# Tuning a nanobody against an Anoxybacillus DUF4318 protein

The starting design was a nanobody of 123 residues, modelled with all three of its binding loops against a DUF4318 domain-containing protein from Anoxybacillus. The target sequence may represent just one domain of that protein.

Target sequence: MFNHIFESNRKRKIVVELDERYFDKKSLMYAVVQHFTNEGKQCEMIDVNTLLLDGKKYYVYETNVAATYCPPVQRAVLTEI

Starting nanobody: QVQLVETGGGLVQAGGSLRLSCAASGSIDLIISMGWFRQAPGKEREFVATITLFTGNKYYADSVKGRFTISRDNGKNMVYLQMHSLKPEDTAIYYCAANRSARVRRSENFKYWGQGTQVTVSS

In silico complex, binder last:
Amino acid sequence: MFNHIFESNRKRKIVVELDERYFDKKSLMYAVVQHFTNEGKQCEMIDVNTLLLDGKKYYVYETNVAATYCPPVQRAVLTEI
Amino acid sequence: QVQLVETGGGLVQAGGSLRLSCAASGSIDLIISMGWFRQAPGKEREFVATITLFTGNKYYADSVKGRFTISRDNGKNMVYLQMHSLKPEDTAIYYCAANRSARVRRSENFKYWGQGTQVTVSS
Repeated sequence: MFNHIFESNRKRKIVVELDERYFDKKSLMYAVVQHFTNEGKQCEMIDVNTLLLDGKKYYVYETNVAATYCPPVQRAVLTEI
Repeated sequence: QVQLVETGGGLVQAGGSLRLSCAASGSIDLIISMGWFRQAPGKEREFVATITLFTGNKYYADSVKGRFTISRDNGKNMVYLQMHSLKPEDTAIYYCAANRSARVRRSENFKYWGQGTQVTVSS
């Protein structure tokens, strides 16, 4: 998994590219929490769609990025709330 | 709120076997890892075994590797500790613990705790 951080003058957005596809929200959330824990960050579930990451709350949703001649790349997007 | 209830403790002879069970109830959808810690008289609480609930990865203290097996019943929110080849030094109160993060070894990372069940291994 690779992290990409986009920051604007409003709200922070973190993009995580997943190396496996997850077909339900619970599995996706578990994978994201495990990912940040492996990076040594403080990460825990708050709600079925939200987590705490290093003291900040994020809403998590999924997107898929189209790729030519390859299956779409699944991404988890964390939006600061 | 998460409630954890341990069962299966008791008195057993050295070399014997025992199986501990932990039932989780309440807001269990937020739990990422569960496991077992123990505390002997006059000692600090120590890590025994933990399982990550999504990936199924299992972690053991060196003192119990090869003798203890942690497992989970995915359908019933149950975690088990199968103990074989028990020794007097395994005598302790065993606590079930649960966590909303993927941390697996340090007791301070576990938010929810059961009341404990006594395991006594006689020689």

All structures and binding outcomes here were computed, and none was measured. Residues are numbered sequentially along each chain, without an antibody numbering scheme.

The nanobody sat across a target helix and a neighbouring strand. In its CDR1 loop, Asp29 formed a salt bridge with target Lys26, Leu30 rested on target Met45 and Asp47, and the backbone of Ile31 hydrogen-bonded to target Tyr30. Binder Ile32 touched both helix and strand, at target Tyr30 and Met45. From CDR2, Phe54 lay against target Tyr22, Ser27 and Tyr30.

In CDR3, Arg100 paired its charge with target Glu44 and made a backbone-to-backbone hydrogen bond with target Met45. Binder Ser101 leaned on target Glu44, and Ala102 on target Gln34 and Thr37. Binder Arg103 also touched Thr37 and hydrogen-bonded to the backbone of target Lys41.

In each round, a script made one or more swaps in the best nanobody so far, called the reference.

## Round 1: S101Y

With S101Y in CDR3, the design ranked far lower than the start. The small serine had fitted against target Glu44, but the tyrosine variant had no reliable placement on the target. An aromatic ring was probably too bulky for this spot, and the swap was dropped.

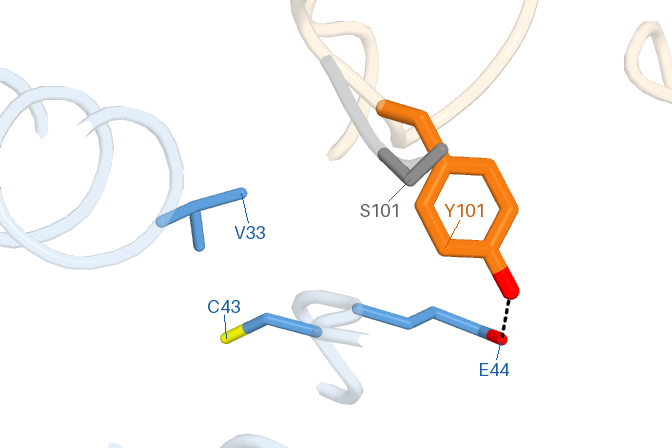
S101Y, with the old side chain in gray, the new one in orange, and target Val33, Cys43 and Glu44 in blue. In every panel, a dashed line is a polar contact in that particular model; a bond that most other predictions lack is treated as absent in the text.

## Round 2: D29G, L30N, I32T and A102L

Combining D29G, L30N and I32T in CDR1 with A102L in CDR3 had a strongly negative predicted effect. The CDR1 swaps removed the charge that paired with target Lys26 and made the side chains on target Met45 more polar. No convincing complex emerged, so the loss could not be traced to any one swap.

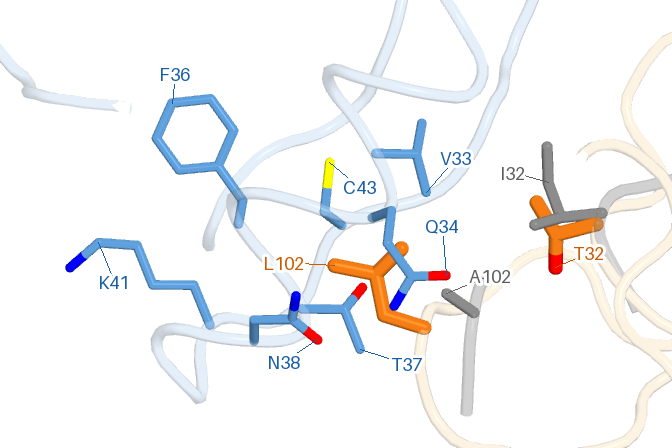
A102L and I32T, laid onto the reference pose, near target Val33, Gln34 and Thr37.

## Round 3: L30R, T52E, F54L and A102E

The variant carrying L30R, T52E, F54L and A102E came out far behind in the prediction. Charges replaced the leucine on target Met45, the alanine on the target helix and a CDR2 threonine that grazed target Gln34, while binder position 54 lost its ring. Burying charges is costly, which may have mattered, but the pose was too uncertain to tell.

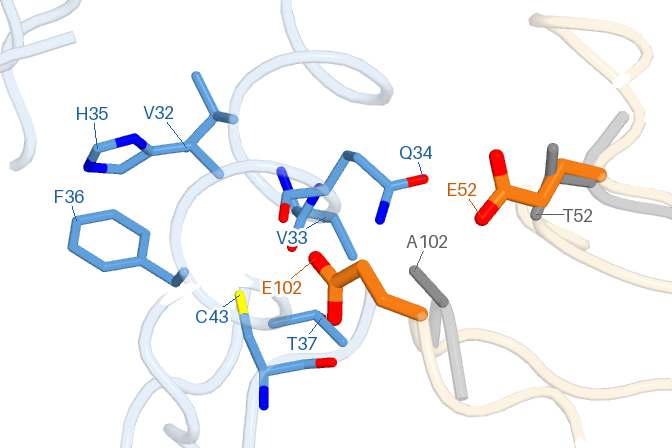
A102E and T52E, overlaid on the reference pose, with target Val33, Gln34 and Thr37.

## Round 4: L30E, S101Y and R103S

After L30E, S101Y and R103S, predicted affinity was much lower, and no dependable pose remained. The tyrosine had already fared badly alone. In addition, a glutamate at binder position 30 could have repelled target Asp47, and serine offered much less reach than Arg103 toward target Thr37 and Lys41.

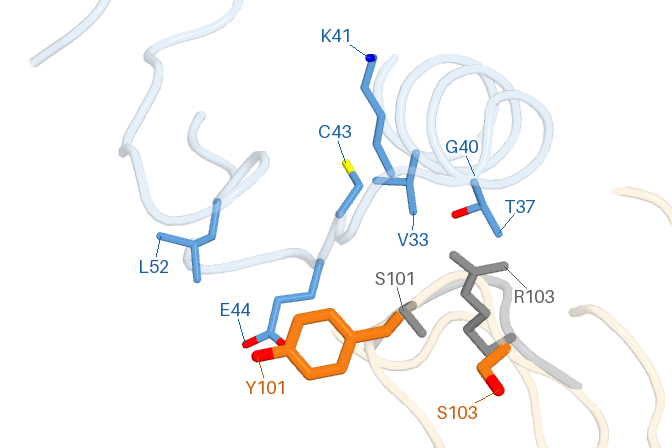
S101Y and R103S, placed on the reference pose, with target Thr37, Lys41 and Glu44.

## Round 5: L30I, F54L, R100H and S101H

Together, L30I, F54L, R100H and S101H ranked far lower. Histidine is shorter than arginine and usually neutral, making it an unlikely substitute in the salt bridge to target Glu44. The other swaps enlarged binder residue 101 and reshaped the side chains on target Met45 and Tyr30. Their new contacts could not be established, and the start remained the reference.

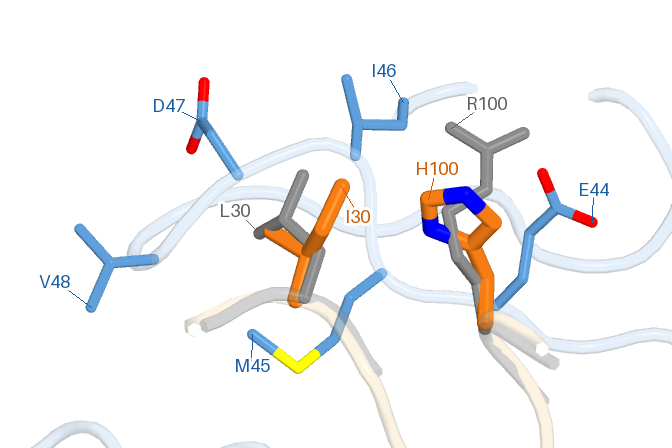
L30I and R100H beside target residues Glu44 through Val48.

## Round 6: F54G, S101E and A102V

The predicted effect of F54G, S101E and A102V was strongly negative. Glycine removed the ring that had lain on target Tyr30, valine added branching against the target helix, and glutamate put a negative charge beside target Glu44. Any of these could have contributed, as the variant gave no trustworthy pose to inspect.

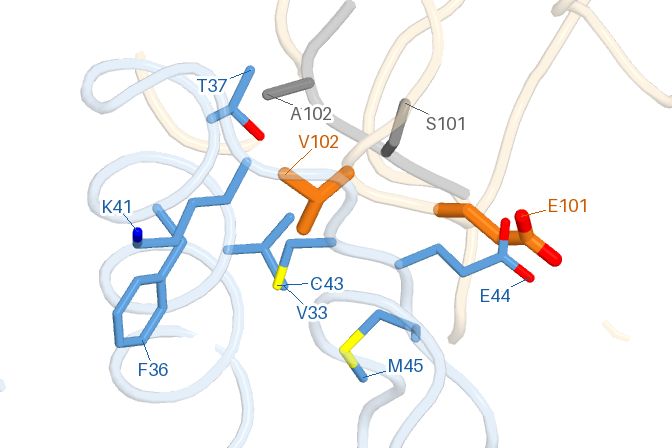
A102V and S101E, superimposed on the reference pose, with target Val33, Thr37 and Glu44.

## Round 7: A102S

On its own, A102S came out behind in the prediction. The alanine's methyl group had rested against target Gln34 and Thr37, whereas the serine variant could not be placed with confidence. Since serine adds only a hydroxyl, the result suggested that this patch of helix preferred a nonpolar partner.

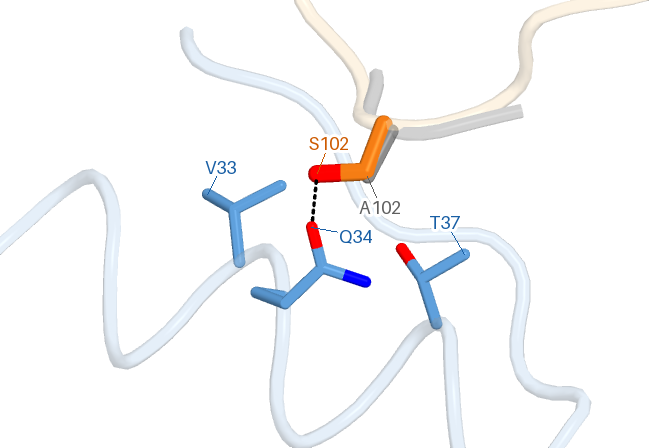
A102S next to target Val33, Gln34 and Thr37.

## Round 8: L30F, F54A and T55V

Swapping in L30F, F54A and T55V lowered predicted affinity. The binder gained a ring where leucine had met target Met45 and Asp47, lost one at target Tyr30, and gave up the hydroxyl of a CDR2 threonine that brushed target Gln34. The resulting pose was uncertain, and none of the swaps was kept.

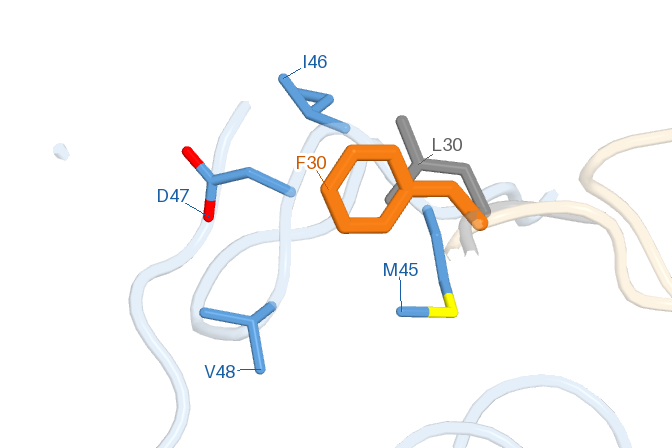
L30F with target Met45, Ile46, Asp47 and Val48.

## Round 9: S33V, F54H, R106E and K111R

With S33V, F54H, R106E and K111R, the design ranked higher. In CDR3, Lys111 had made no lasting contact, but Arg111 formed a salt bridge with target Glu44, plausibly helped by its longer reach and broad charged tip. Binder His54 kept a ring against target Ser27 and Tyr30, though the contact with Tyr22 was lost.

Binder positions 33 and 106 had no steady hold on the target before or after. The new salt bridge was an appealing explanation, but it was not tested alone. All four swaps entered the new reference.

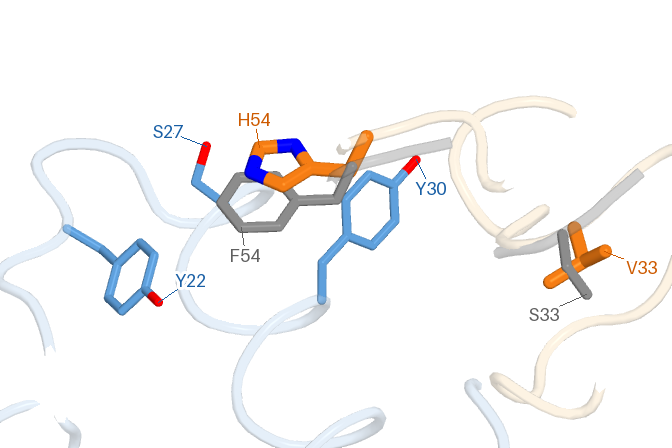
F54H and S33V, shown with target Tyr22, Ser27 and Tyr30.

## Round 10: I31A, R100N, S101I and R111N

The set I31A, R100N, S101I and R111N came out far behind the new reference in the prediction. It removed the arginine paired with target Glu44 and the one lying on target Met45, and added bulk at binder position 101. Binder Ile31 had bonded to target Tyr30 through its backbone, which alanine could in principle do too, but no reliable pose was available to check.

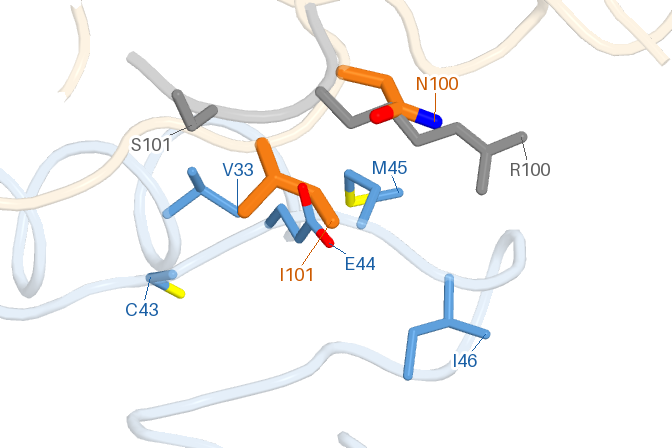
S101I and R100N, laid over the reference pose, with target Cys43, Glu44 and Met45.

## Round 11: I32L, S101G and A102L

For I32L, S101G and A102L, the predicted effect was positive. Binder Leu32 stayed on target Val33 and Met45 but gave up the isoleucine's contact with Tyr30. Binder Leu102 covered target Tyr30, Val33 and Gln34, where alanine had touched Gln34 and Thr37. Replacing the serine on target Glu44, Gly101 only skimmed that residue, Val33 and Cys43. Elsewhere, binder Thr55 gained a hydrogen bond to target Tyr30, and Arg111 settled against target Glu44.

Glycine's flexibility may have let the loop seat the larger leucine on the helix. A102L had also been in the losing set of round 2, a reminder that a group's result does not judge each member. All three swaps were carried forward.

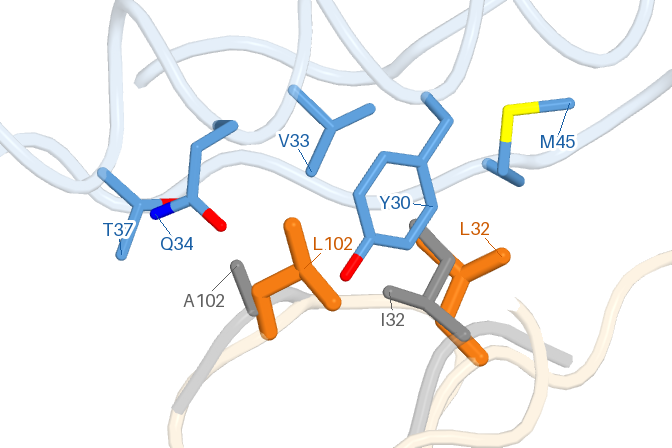
A102L and I32L among target Tyr30, Val33, Gln34, Thr37 and Met45.

## Round 12: T52D

The single CDR2 swap T52D gave higher predicted affinity. Threonine had hardly reached target Tyr30, while aspartate lay against it and formed a hydrogen bond. Binder Thr55 lost its own bond to that tyrosine, so the gain may reflect a better partner, since a carboxylate is a strong acceptor for a tyrosine hydroxyl.

The longer glutamate of round 3 had come with other swaps in a different background, so it was no direct comparison. Asp52 joined the reference.

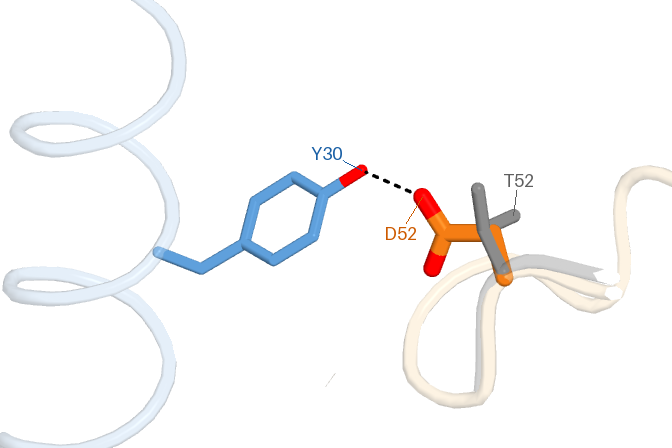
T52D beside target Tyr30.

## Round 13: L32V, H54I, R100N and G101W

A variant with L32V, H54I, R100N and G101W ranked far lower and lacked a credible pose. It shortened the side chain on target Val33 and Met45, removed the ring on Tyr30, and gave up a salt bridge to Glu44. Tryptophan at binder position 101 probably crowded the site as well, in line with the earlier tyrosine result.

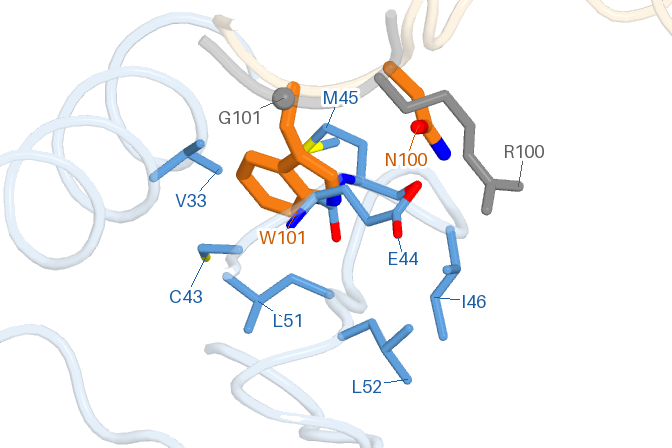
G101W and R100N, mapped onto the reference pose, with target Val33, Cys43, Glu44 and Met45.

## Round 14: L30N

By itself, L30N had a strongly negative predicted effect. In the reference, this CDR1 leucine lay along target Met45, Ile46, Asp47 and Val48, but with asparagine the nanobody had no clear placement. The two side chains are similar in size, which pointed to polarity as the problem on this mostly hydrophobic stretch. Leu30 stayed.

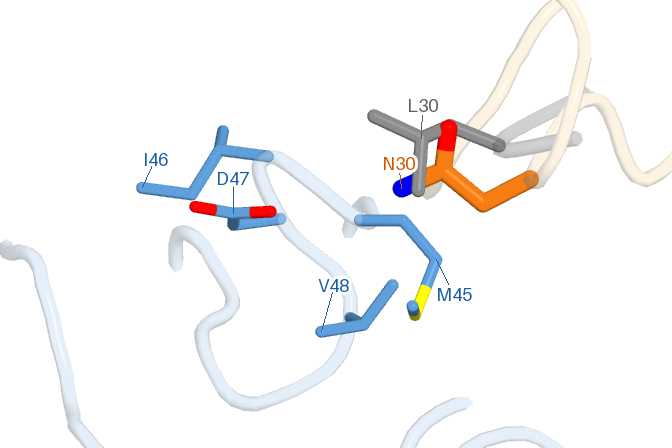
L30N, overlaid on the reference pose, along target Met45 through Val48.

## Round 15: L32K, R100Y and R111M

Introducing L32K, R100Y and R111M left predicted affinity much lower. Lysine brought a charge to the position facing the nonpolar target residues Val33 and Met45, and the arginines paired with target Glu44 both became neutral. Either change looked costly, although the uncertain pose could not separate them.

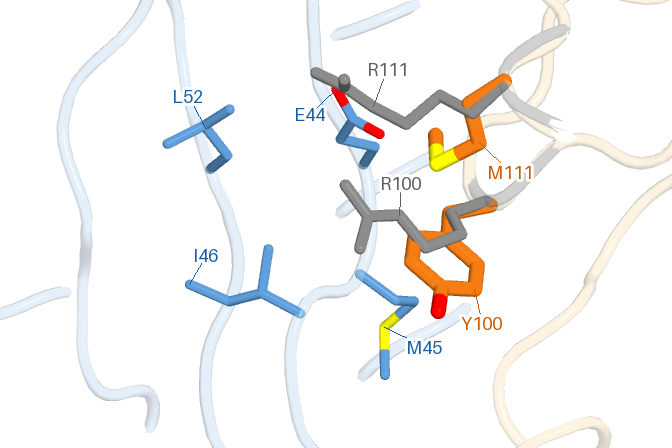
R100Y and R111M, set on the reference pose, with target Glu44, Met45, Ile46 and Leu52.

## Round 16: K58L

With K58L in CDR2, the design ranked about the same. Neither lysine nor leucine made a persistent contact with the target, which probably explained why losing the charge mattered so little. The reference kept its lysine.

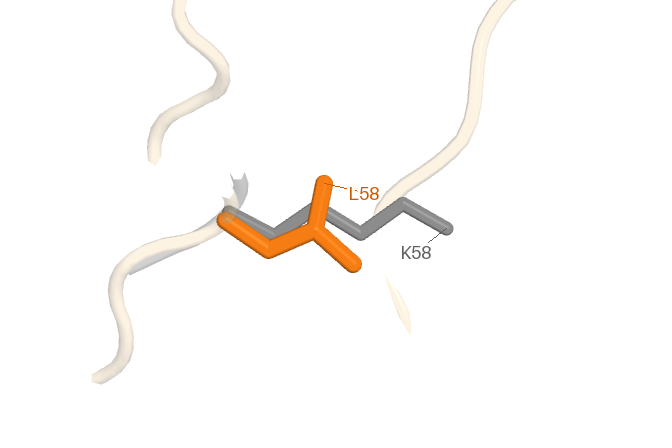
K58L, with no target residue close enough to be drawn.

## Round 17: L30I, L32Y and R100Y

The combination of L30I, L32Y and R100Y came out far behind in the prediction. Isoleucine changed the branching against the target strand, one tyrosine added bulk at target Val33 and Met45, and the other removed a charge facing target Glu44. The new contacts were unresolved, and the reference was unchanged.

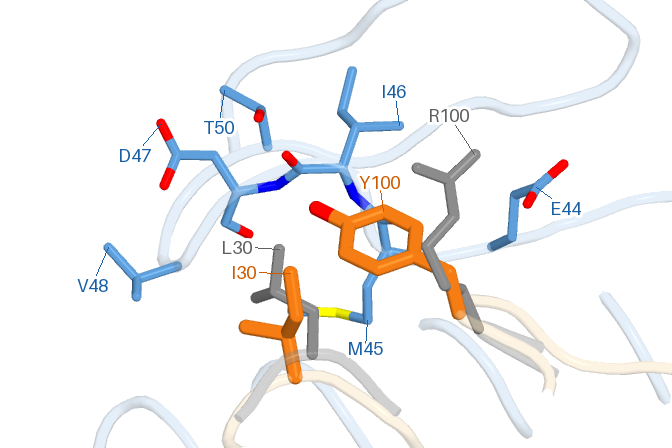
R100Y and L30I, laid onto the reference pose, with target Glu44 through Val48.

## The final design

The best design was the reference from round 12, which ranked far higher than the start. It carried I32L, S33V, T52D, F54H, S101G, A102L, R106E and K111R, and its interface was predicted with moderate confidence.

Final nanobody: QVQLVETGGGLVQAGGSLRLSCAASGSIDLILVMGWFRQAPGKEREFVATIDLHTGNKYYADSVKGRFTISRDNGKNMVYLQMHSLKPEDTAIYYCAANRGLRVRESENFRYWGQGTQVTVSS

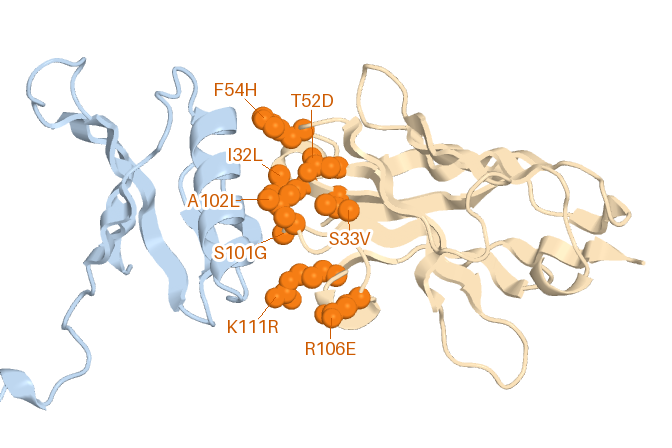
The final complex, with the target in pale blue, the binder in pale orange and the side chains that differ from the start as orange spheres.

## What this target wants from a binder

The predictions favored hydrophobic side chains across the helix and strand: binder Leu30 along target Met45 to Val48, Leu32 on target Val33 and Met45, and Leu102 on target Tyr30, Val33 and Gln34. Around target Tyr30, they favored a hydrogen-bond acceptor, binder Asp52, accompanied by the ring of His54 and by Thr55.

Positive charge appeared to suit target Glu44, which paired with binder Arg100 and Arg111. Binder Arg100 also held the target backbone at Met45, as Arg103 did at Lys41. These arginines were only ever changed alongside other residues, so their individual worth remained less certain.

The clearest things to avoid, each predicted from a single swap, were polar replacements such as asparagine at binder position 30 or serine at 102, and a bulky ring at 101, where the leading designs had serine or glycine. More tentatively, the grouped swaps argued against removing the arginines or placing acidic side chains opposite target Glu44 and Asp47.